The target was a HicB family protein from Mycobacteriaceae.

Target sequence: MVVGALADHRAMTDTEPQWTYRAQWSPEYREYFGLCLEFPTLCARAFTAHEAVERAQRLVEQEVADRLAADMDLPQPLTDRRYSGSFMVRTSPILHAKLMVEAAEQRVSLNQWVVQKLAARPMVSFDDY

Starting minibinder: SPIEEAIAALEELLPILQEEHAIWQKLADETGDPEVIETARQLKIAVRRTGALINALPFRNEQMQ

The predicted pose of the binder on its target:
């Protein structure tokens, strides 16, 4: 019977925010750090990436349960937020001038040039001339 | 290093919080007093969060290079 299994899965999905987890190897500590991006002070360590994420999940689950019991807010999942697409960037005067000259060379606006730089993969630069 | 000093301070704090939690948990078990139970619960949360932060600070220090 598929209906019962789907109902259970959907109920869990509908009531549980989808947090963003990462595992990152630390050469210095020779362990994986397990992270949740929405809860930056919660970090776990383990020798495998899989266990580091599992431990991070358990920390987050406990934290969420405690916040809900205390009637506290939860962060909105990063992947579930609505973004306007507008934000302010403050840079050094030197970088600002460099970007202006580059945009003029490419015959695009500063904004368009900055967007291209942010969206593109790194390229080899030949600053000979 | 300020980060290393912060880690050391948290590592000194953690056993103090753990002992305080144990004292209040025993009192909660003995009395059943709702206010004592809540205090024990808050101390358990503090222990968990402090332990997690001790792990998080080394990682953040590596990210800052």
């Amino acid at each position: 019977m598929v209906v019962g299994a789907l109902a259970d899965h959907r109920a869990m999905t509908d009531t549980e925010p989808q947090w963003t987890y990462r595992a990152q190897w630390s050469p210095e500590y020779r362990e994986y750090f397990g992270l949740c991006l929405e809860f930056p002070t919660l970090c776990a360590r383990a020798f495998t990436a899989h266990e580091a994420v599992e431990r991070a999940q358990r920390l987050v689950e406990q934290e969420v349960a405690d916040r809900l019991a205390a009637d506290m807010d939860l962060p909105q999942p990063l992947t579930d937020r609505r973004y306007s697409g507008s934000f302010m960037v403050r840079t050094s005067p030197i970088l600002h001038a460099k970007l202006m000259v580059e945009a003029a060379e490419q015959r695009v606006s500063l904004n368009q040039w900055v967007v291209q730089k942010l969206a593109a993969r790194p390229m080899v630069s030949f600053d000979d001339y | 290093s300020p980060i290393e000093e912060a880690i050391a301070a948290l590592e000194e704090l953690l056993p103090i919080l753990q002992e305080e939690h144990a004292i209040w948990q025993k009192l909660a078990d003995e009395t059943g007093d709702p206010e004592v139970i809540e205090t024990a619960r808050q101390l358990k949360i503090a222990v968990r969060r402090t332990g997690a932060l001790i792990n998080a600070l080394p990682f953040r220090n590596e990210q800052m290079q």

All structures and effects on binding described here came from computation, and none was measured in an experiment.

## Asn55Asp

Asn55, in the binder's second helix, hydrogen-bonded to the backbone of target Cys43 and rested against that residue and target Arg45. The Asn55Asp variant's predicted binding fell below that of the starting design, which stayed on as the current lead.

The variant could not be placed reliably on the target, so its contacts were unknown. Aspartate has nearly the shape of asparagine but cannot donate a side-chain hydrogen bond, which would matter if the partner was a backbone carbonyl.

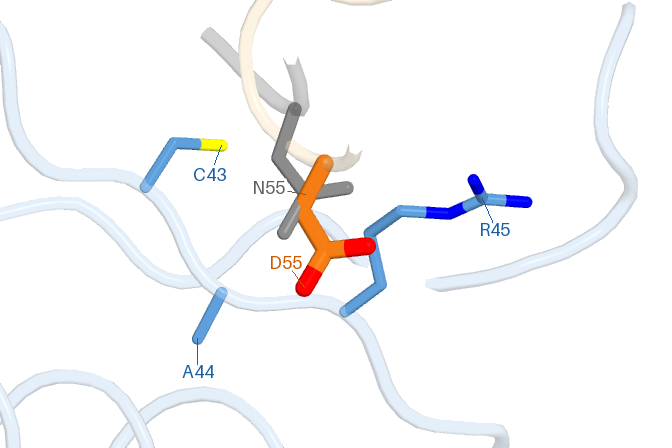
Asn55Asp beside target Cys43, Ala44 and Arg45, with the old side chain in gray, the new one in orange and target residues in blue. Here and below, any dashes link polar atoms that lie close in one sampled model; a bond that most other predictions lack is treated as absent in the text.

## Met64Gln

Met64, near the end of the binder's second helix, had no consistent contact with the target. With Met64Gln in place, the binder appeared to match the current lead in predicted affinity, and the mutation was not kept.

Glutamine found no regular partner either, so the extra polarity probably had little to act on.

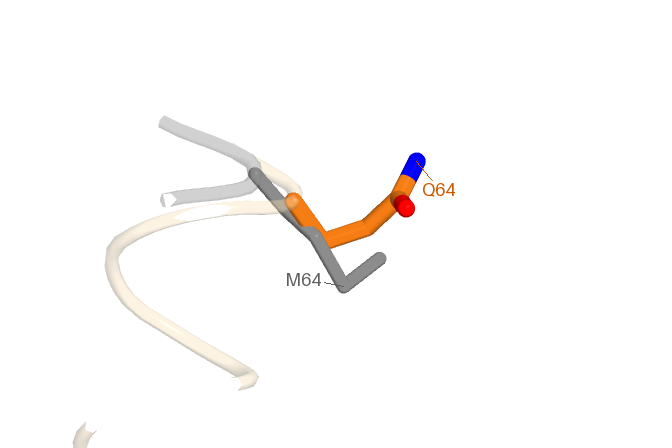
Met64Gln, with no target residue near enough to draw.

## Ala8Lys

Ala8 sat in the binder's first helix and made no lasting contact with the target. When Ala8Lys was modeled, the complex was stabilized, and this variant became the current lead.

Lys8 did not engage the target either, so the contacts did not explain the gain. An effect on overall charge or on the binder's own helices was possible, but that is only a guess.

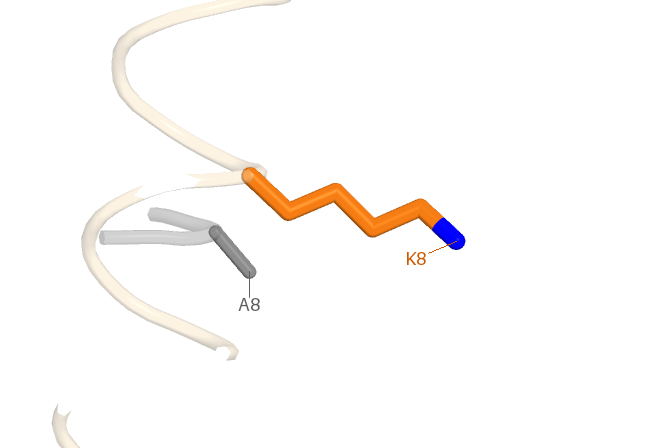
Ala8Lys, with no target residue within drawing range.

## Leu27Lys

Leu27 was another residue of the binder's first helix without a regular target partner. The Leu27Lys variant's computed binding paralleled that of the current lead, so leucine stayed.

The new lysine also remained out of contact. Since it added the same charge as Ala8Lys, simply making the binder more positive did not seem enough for a further gain.

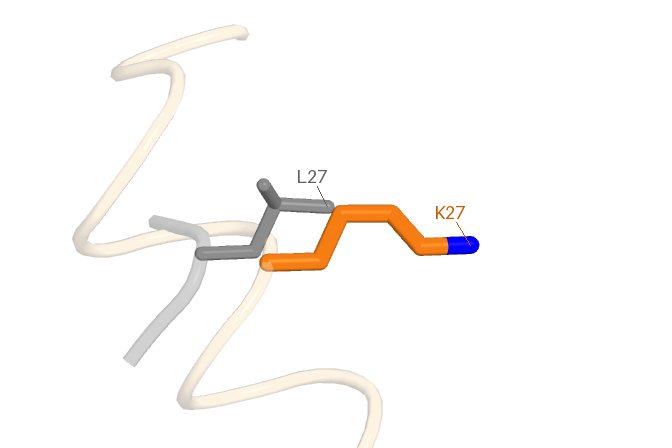
Leu27Lys, with no target residue close enough to appear.

## Ile45Tyr

Ile45, in the binder's second helix, leaned against Asp66 on a target helix. With Ile45Tyr in place, the binder was predicted to underperform the current lead.

No dependable binding arrangement emerged. The long aromatic side chain may have been too bulky for a spot where binder Arg41 and Arg48 also reached for target Asp66.

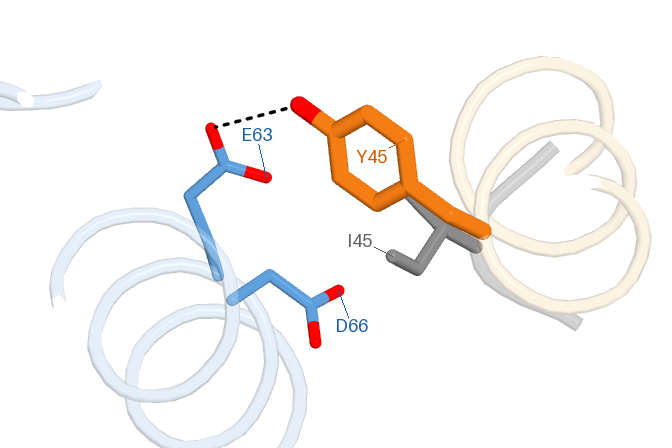
Ile45Tyr near target Glu63 and Asp66.

## Asn55Glu

In the current lead, Asn55 lay along target Cys43, Ala44 and Arg45, still hydrogen-bonded to the Cys43 backbone. When Asn55Glu was modeled, the complex was strongly destabilized.

The variant's position on the target was uncertain. Target Arg45 might look like an invitation for an acid, but both acidic replacements lost ground. The likely common cause was the missing amide donor, with glutamate's extra length perhaps adding a poor fit.

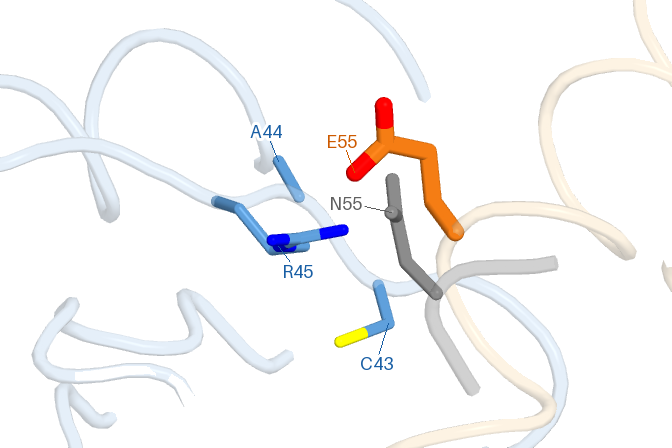
Asn55Glu alongside target Cys43, Ala44 and Arg45.

## Arg60Lys

Arg60, late in the binder's second helix, touched Pro40 in a target loop and hydrogen-bonded to its backbone. The Arg60Lys variant's predicted binding trailed that of the current lead.

The model gave no trustworthy view of the new contacts. Because lysine preserved the charge, the loss suggested that arginine's reach or its broad hydrogen-bonding head mattered in this design.

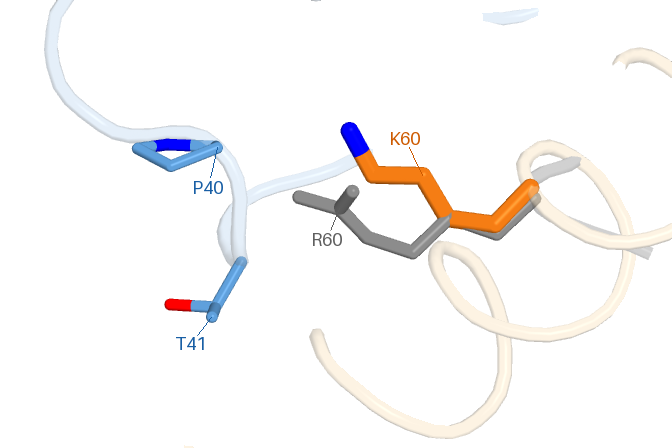
Arg60Lys near target Pro40 and Thr41.

## Ala52Gln

Ala52, midway along the contact face of the binder's second helix, sat against target Leu42. With Ala52Gln in place, the modeled binder appeared to bind less well than the current lead.

It could not be positioned with any certainty. A methyl group suits a close approach to leucine, and the longer, polar glutamine probably had too little room there.

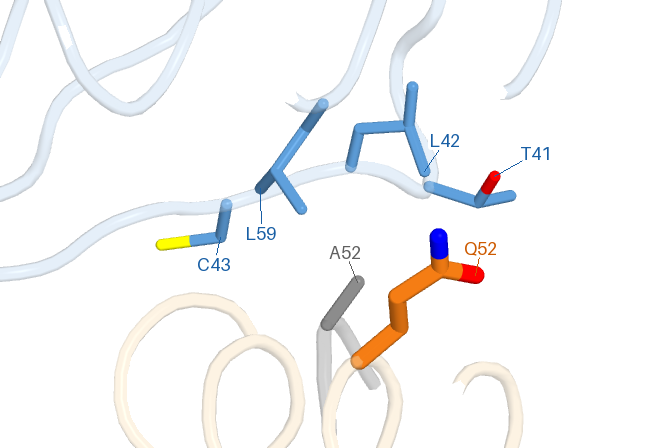
Ala52Gln among target Thr41, Leu42, Cys43 and Leu59.

## Ala52Glu

Ala52Glu replaced the same binder alanine, next to target Leu42, with an acid. When this mutation was modeled, the complex was greatly destabilized, and alanine stayed.

Again there was no reliable structure to inspect. Glutamate is about the size of glutamine, so the larger penalty plausibly came from pushing a charge against a hydrophobic surface, on top of any crowding.

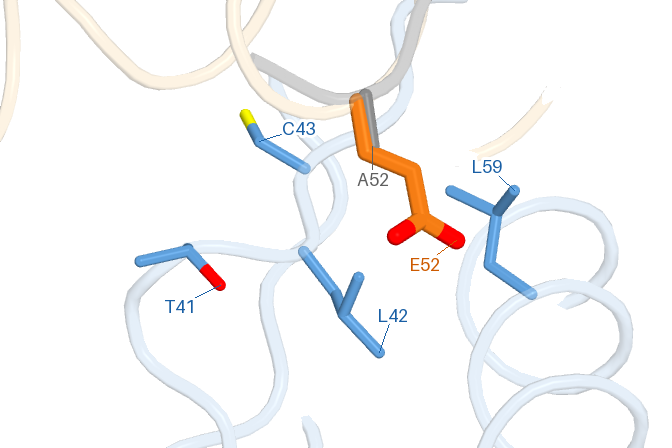
Ala52Glu laid onto the earlier design's pose, with target Thr41, Leu42, Cys43 and Leu59.

## Glu62Pro

Glu62, near the binder's C-terminus, hydrogen-bonded to target Ser26 and touched target Tyr29, but also sat close to the like charge of target Glu28. The Glu62Pro variant's predicted binding was on a par with the current lead, and it was not adopted.

Proline made no persistent target contact. Relief from charge repulsion may have offset the lost interactions, and a helix breaker probably cost little so near the end of the chain.

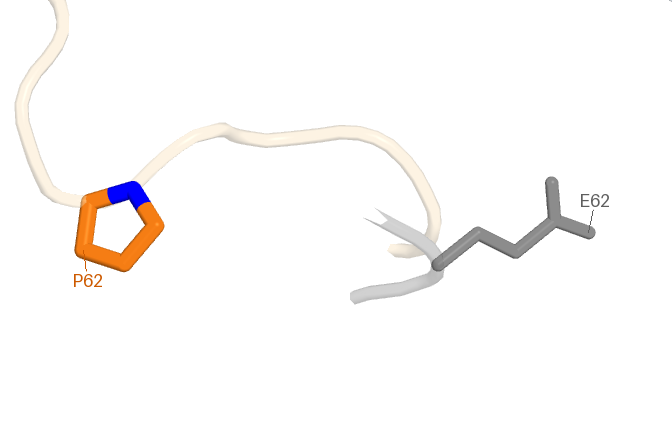
Glu62Pro, with the old binder laid onto the new pose and no target residue near enough to draw.

## Pro58Leu

Pro58, in the binder's second helix, rested against Tyr29 in a target loop. With Pro58Leu in place, the binder was predicted to outbind the current lead by a wide margin. This variant, carrying Ala8Lys + Pro58Leu, became the current lead.

Leu58 kept the contact with target Tyr29 and also reached target Phe33. Elsewhere, binder Ala52 picked up target Leu59, binder Leu53 formed a backbone-to-backbone hydrogen bond with target Thr41, and binder Glu62 settled against target Ser26. Leucine probably covered the aromatic patch more fully. Removing proline also restored a backbone NH, which may have let the helix seat better along its length.

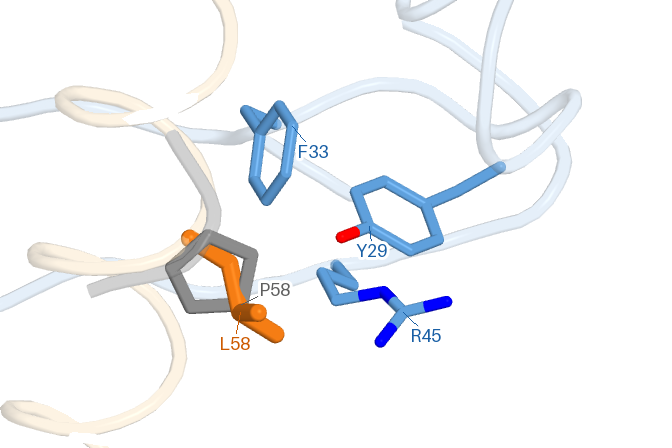
Pro58Leu beside target Tyr29, Phe33 and Arg45.

## Leu53Ile

Leu53, in the binder's second helix, now lay against target Thr41 in addition to sharing that backbone hydrogen bond. When Leu53Ile was modeled, the complex was destabilized.

Isoleucine only grazed Thr41, and the hydrogen bond was gone. Its branch sits closer to the backbone than leucine's, which may have hindered the helix's approach to the target loop.

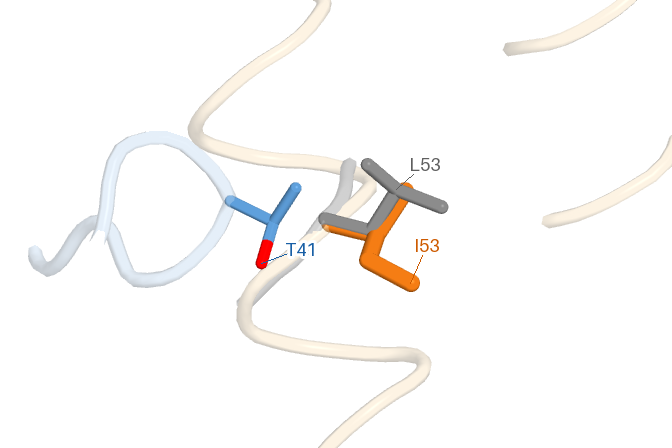
Leu53Ile next to target Thr41.

## Arg48Glu

Arg48, in the binder's second helix, stretched across Leu59 and Gln62 of the target helix and formed salt bridges with its Glu63 and Asp66. The Arg48Glu variant's computed binding fell far below that of the current lead.

No convincing bound arrangement was found. The charge reversal presumably replaced those salt bridges with repulsion from the acidic patch.

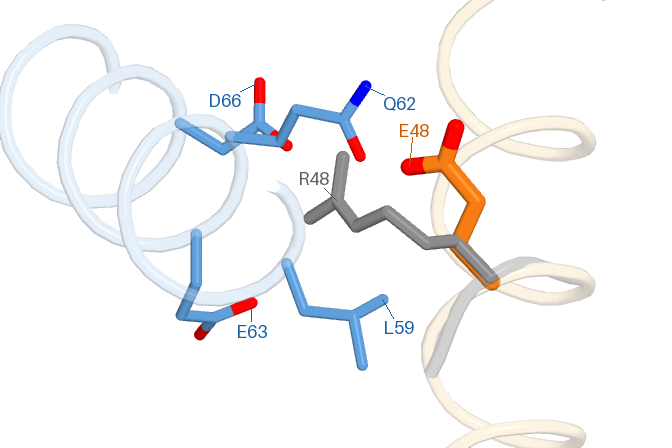
Arg48Glu laid onto the earlier design's pose, with target Leu59, Gln62, Glu63 and Asp66.

## Leu58Tyr

Binder Leu58 covered target Tyr29 and Phe33. With Leu58Tyr in place, the binder appeared to equal the current lead in predicted affinity, and leucine was retained.

Tyrosine touched the same aromatic residues. The patch apparently had room for a ring but offered no extra reward for one.

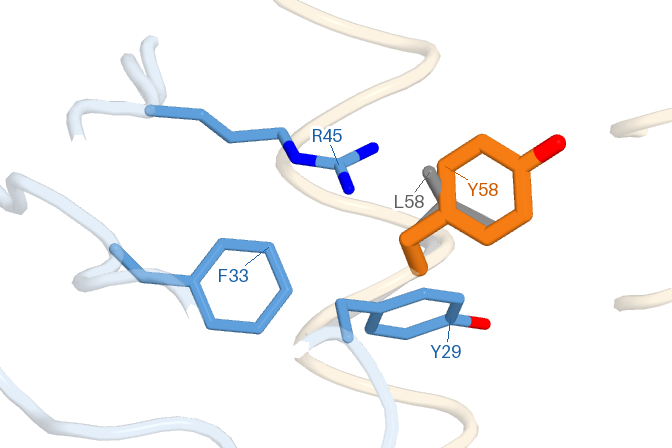
Leu58Tyr with target Tyr29, Phe33 and Arg45.

## Leu58Met

Leu58Met swapped the binder leucine facing target Tyr29 and Phe33 for a flexible, unbranched side chain. When it was modeled, the stability of the complex was essentially unaffected, and the current lead stood.

Methionine kept both contacts, although the salt bridge from binder Arg41 to target Asp66 dropped out, suggesting that this bridge was not critical. With leucine, tyrosine and methionine faring alike, hydrophobic coverage seemed to matter more than exact shape.

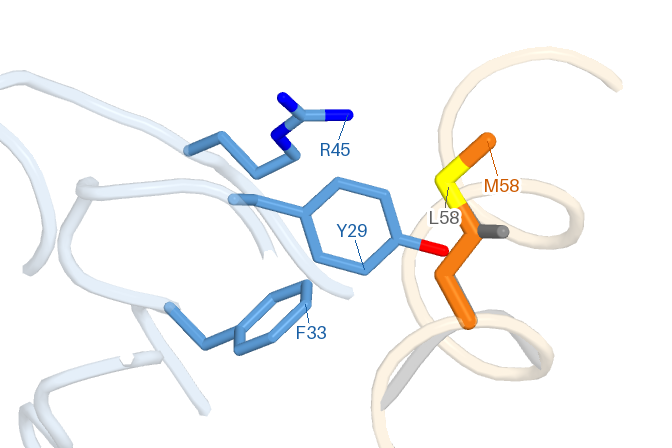
Leu58Met with target Tyr29, Phe33 and Arg45.

## Glu62His

In the current lead, Glu62 touched and hydrogen-bonded to target Ser26, and also bonded to the backbone of target Glu28 despite their like charges. The Glu62His variant underperformed the current lead in predicted binding.

Histidine hydrogen-bonded to Glu28 but gave up Ser26, apparently a poor trade even with the repulsion removed. Proline had lost Ser26 without a penalty, however, so that loss was not a full explanation. Glu62 may have become more useful after Pro58Leu, or histidine may have carried a cost of its own.

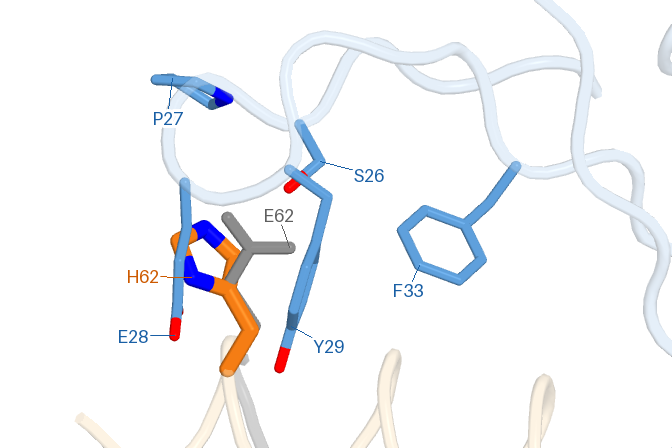
Glu62His near target Ser26, Pro27, Glu28, Tyr29 and Phe33.

## Leu53Met

Binder Leu53 nestled against target Thr41, with a hydrogen bond joining their backbones. With Leu53Met in place, the binder was predicted to match the current lead, so leucine stayed.

Methionine remained in close contact with Thr41 but lacked the hydrogen bond. Isoleucine had lost the bond and most of the contact, which suggested that snug packing was the more important feature here.

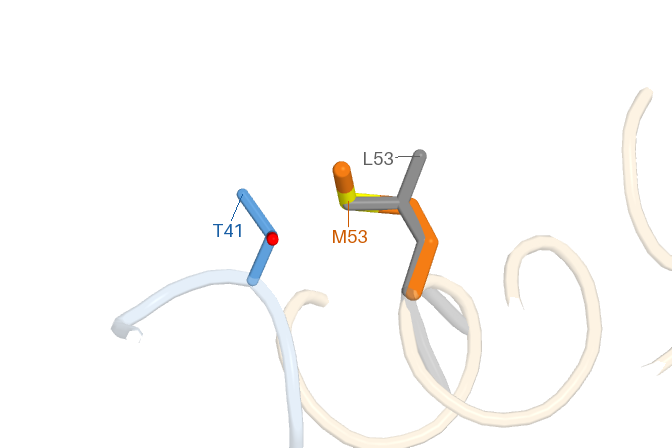
Leu53Met next to target Thr41.

## Arg48Gln

Arg48Gln put a neutral amide in place of the binder arginine that lay across target Leu59 and Gln62 and paired with target Glu63 and Asp66. When it was modeled, the complex was severely destabilized.

Glutamine merely brushed target Leu59. Binder Arg41 and Ile45 both lost hold of target Asp66, and the backbone bond between binder Leu53 and target Thr41 disappeared. A new salt bridge from binder Arg49 to target Asp66 did not make up for this. Since a neutral replacement was also very costly, the Arg48Glu result probably reflected the loss of arginine's own interactions as well as any repulsion.

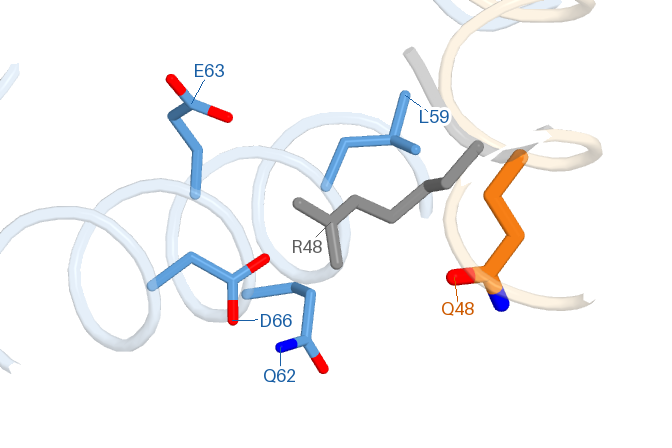
Arg48Gln facing target Leu59, Gln62, Glu63 and Asp66.

## The final design and what the target wanted

The best design overall was Ala8Lys + Pro58Leu. It was predicted to bind far better than the starting design, and its interface was modeled with confidence.

Final sequence: SPIEEAIKALEELLPILQEEHAIWQKLADETGDPEVIETARQLKIAVRRTGALINALLFRNEQMQ

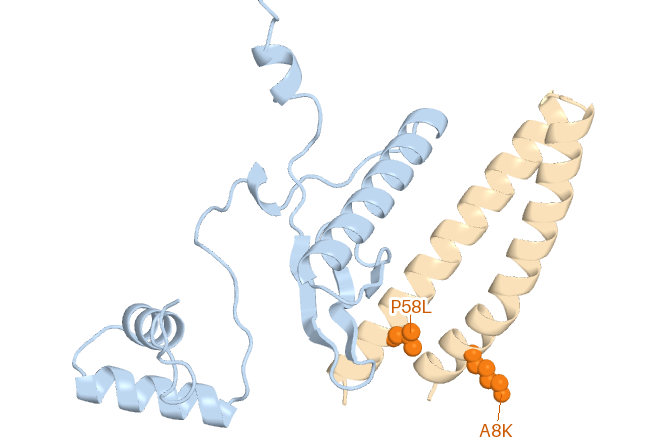
The whole final complex, with the target in pale blue, the binder in pale orange and the side chains changed by Ala8Lys + Pro58Leu as orange spheres.

The binder's second helix carried the interface, while Lys8 in the first helix helped for reasons the contacts did not reveal. Opposite the target's acidic Glu63 and Asp66, the predictions favored arginine at binder position 48, flanked by Arg41 and Arg49, and isoleucine over tyrosine at 45. Along target Thr41 to Arg45, they favored a close fit: a small alanine at binder position 52, leucine or methionine at 53, and asparagine at 55 to bond with the target backbone.

At target Tyr29 and Phe33, the predictions favored a sizable hydrophobic side chain at binder position 58, whether leucine, methionine or tyrosine. Its neighbor Phe59 contacted target Gln24, Phe33 and Leu35 but was never varied.

In the binder, the predictions argued most strongly against acids at 48, 52 or 55 and against neutralizing Arg48. They also disfavored extra bulk at 52, isoleucine at 53, proline at 58 and histidine at 62. Arginine was preferred to lysine at 60, although its contact with target Pro40 was absent from the final interface.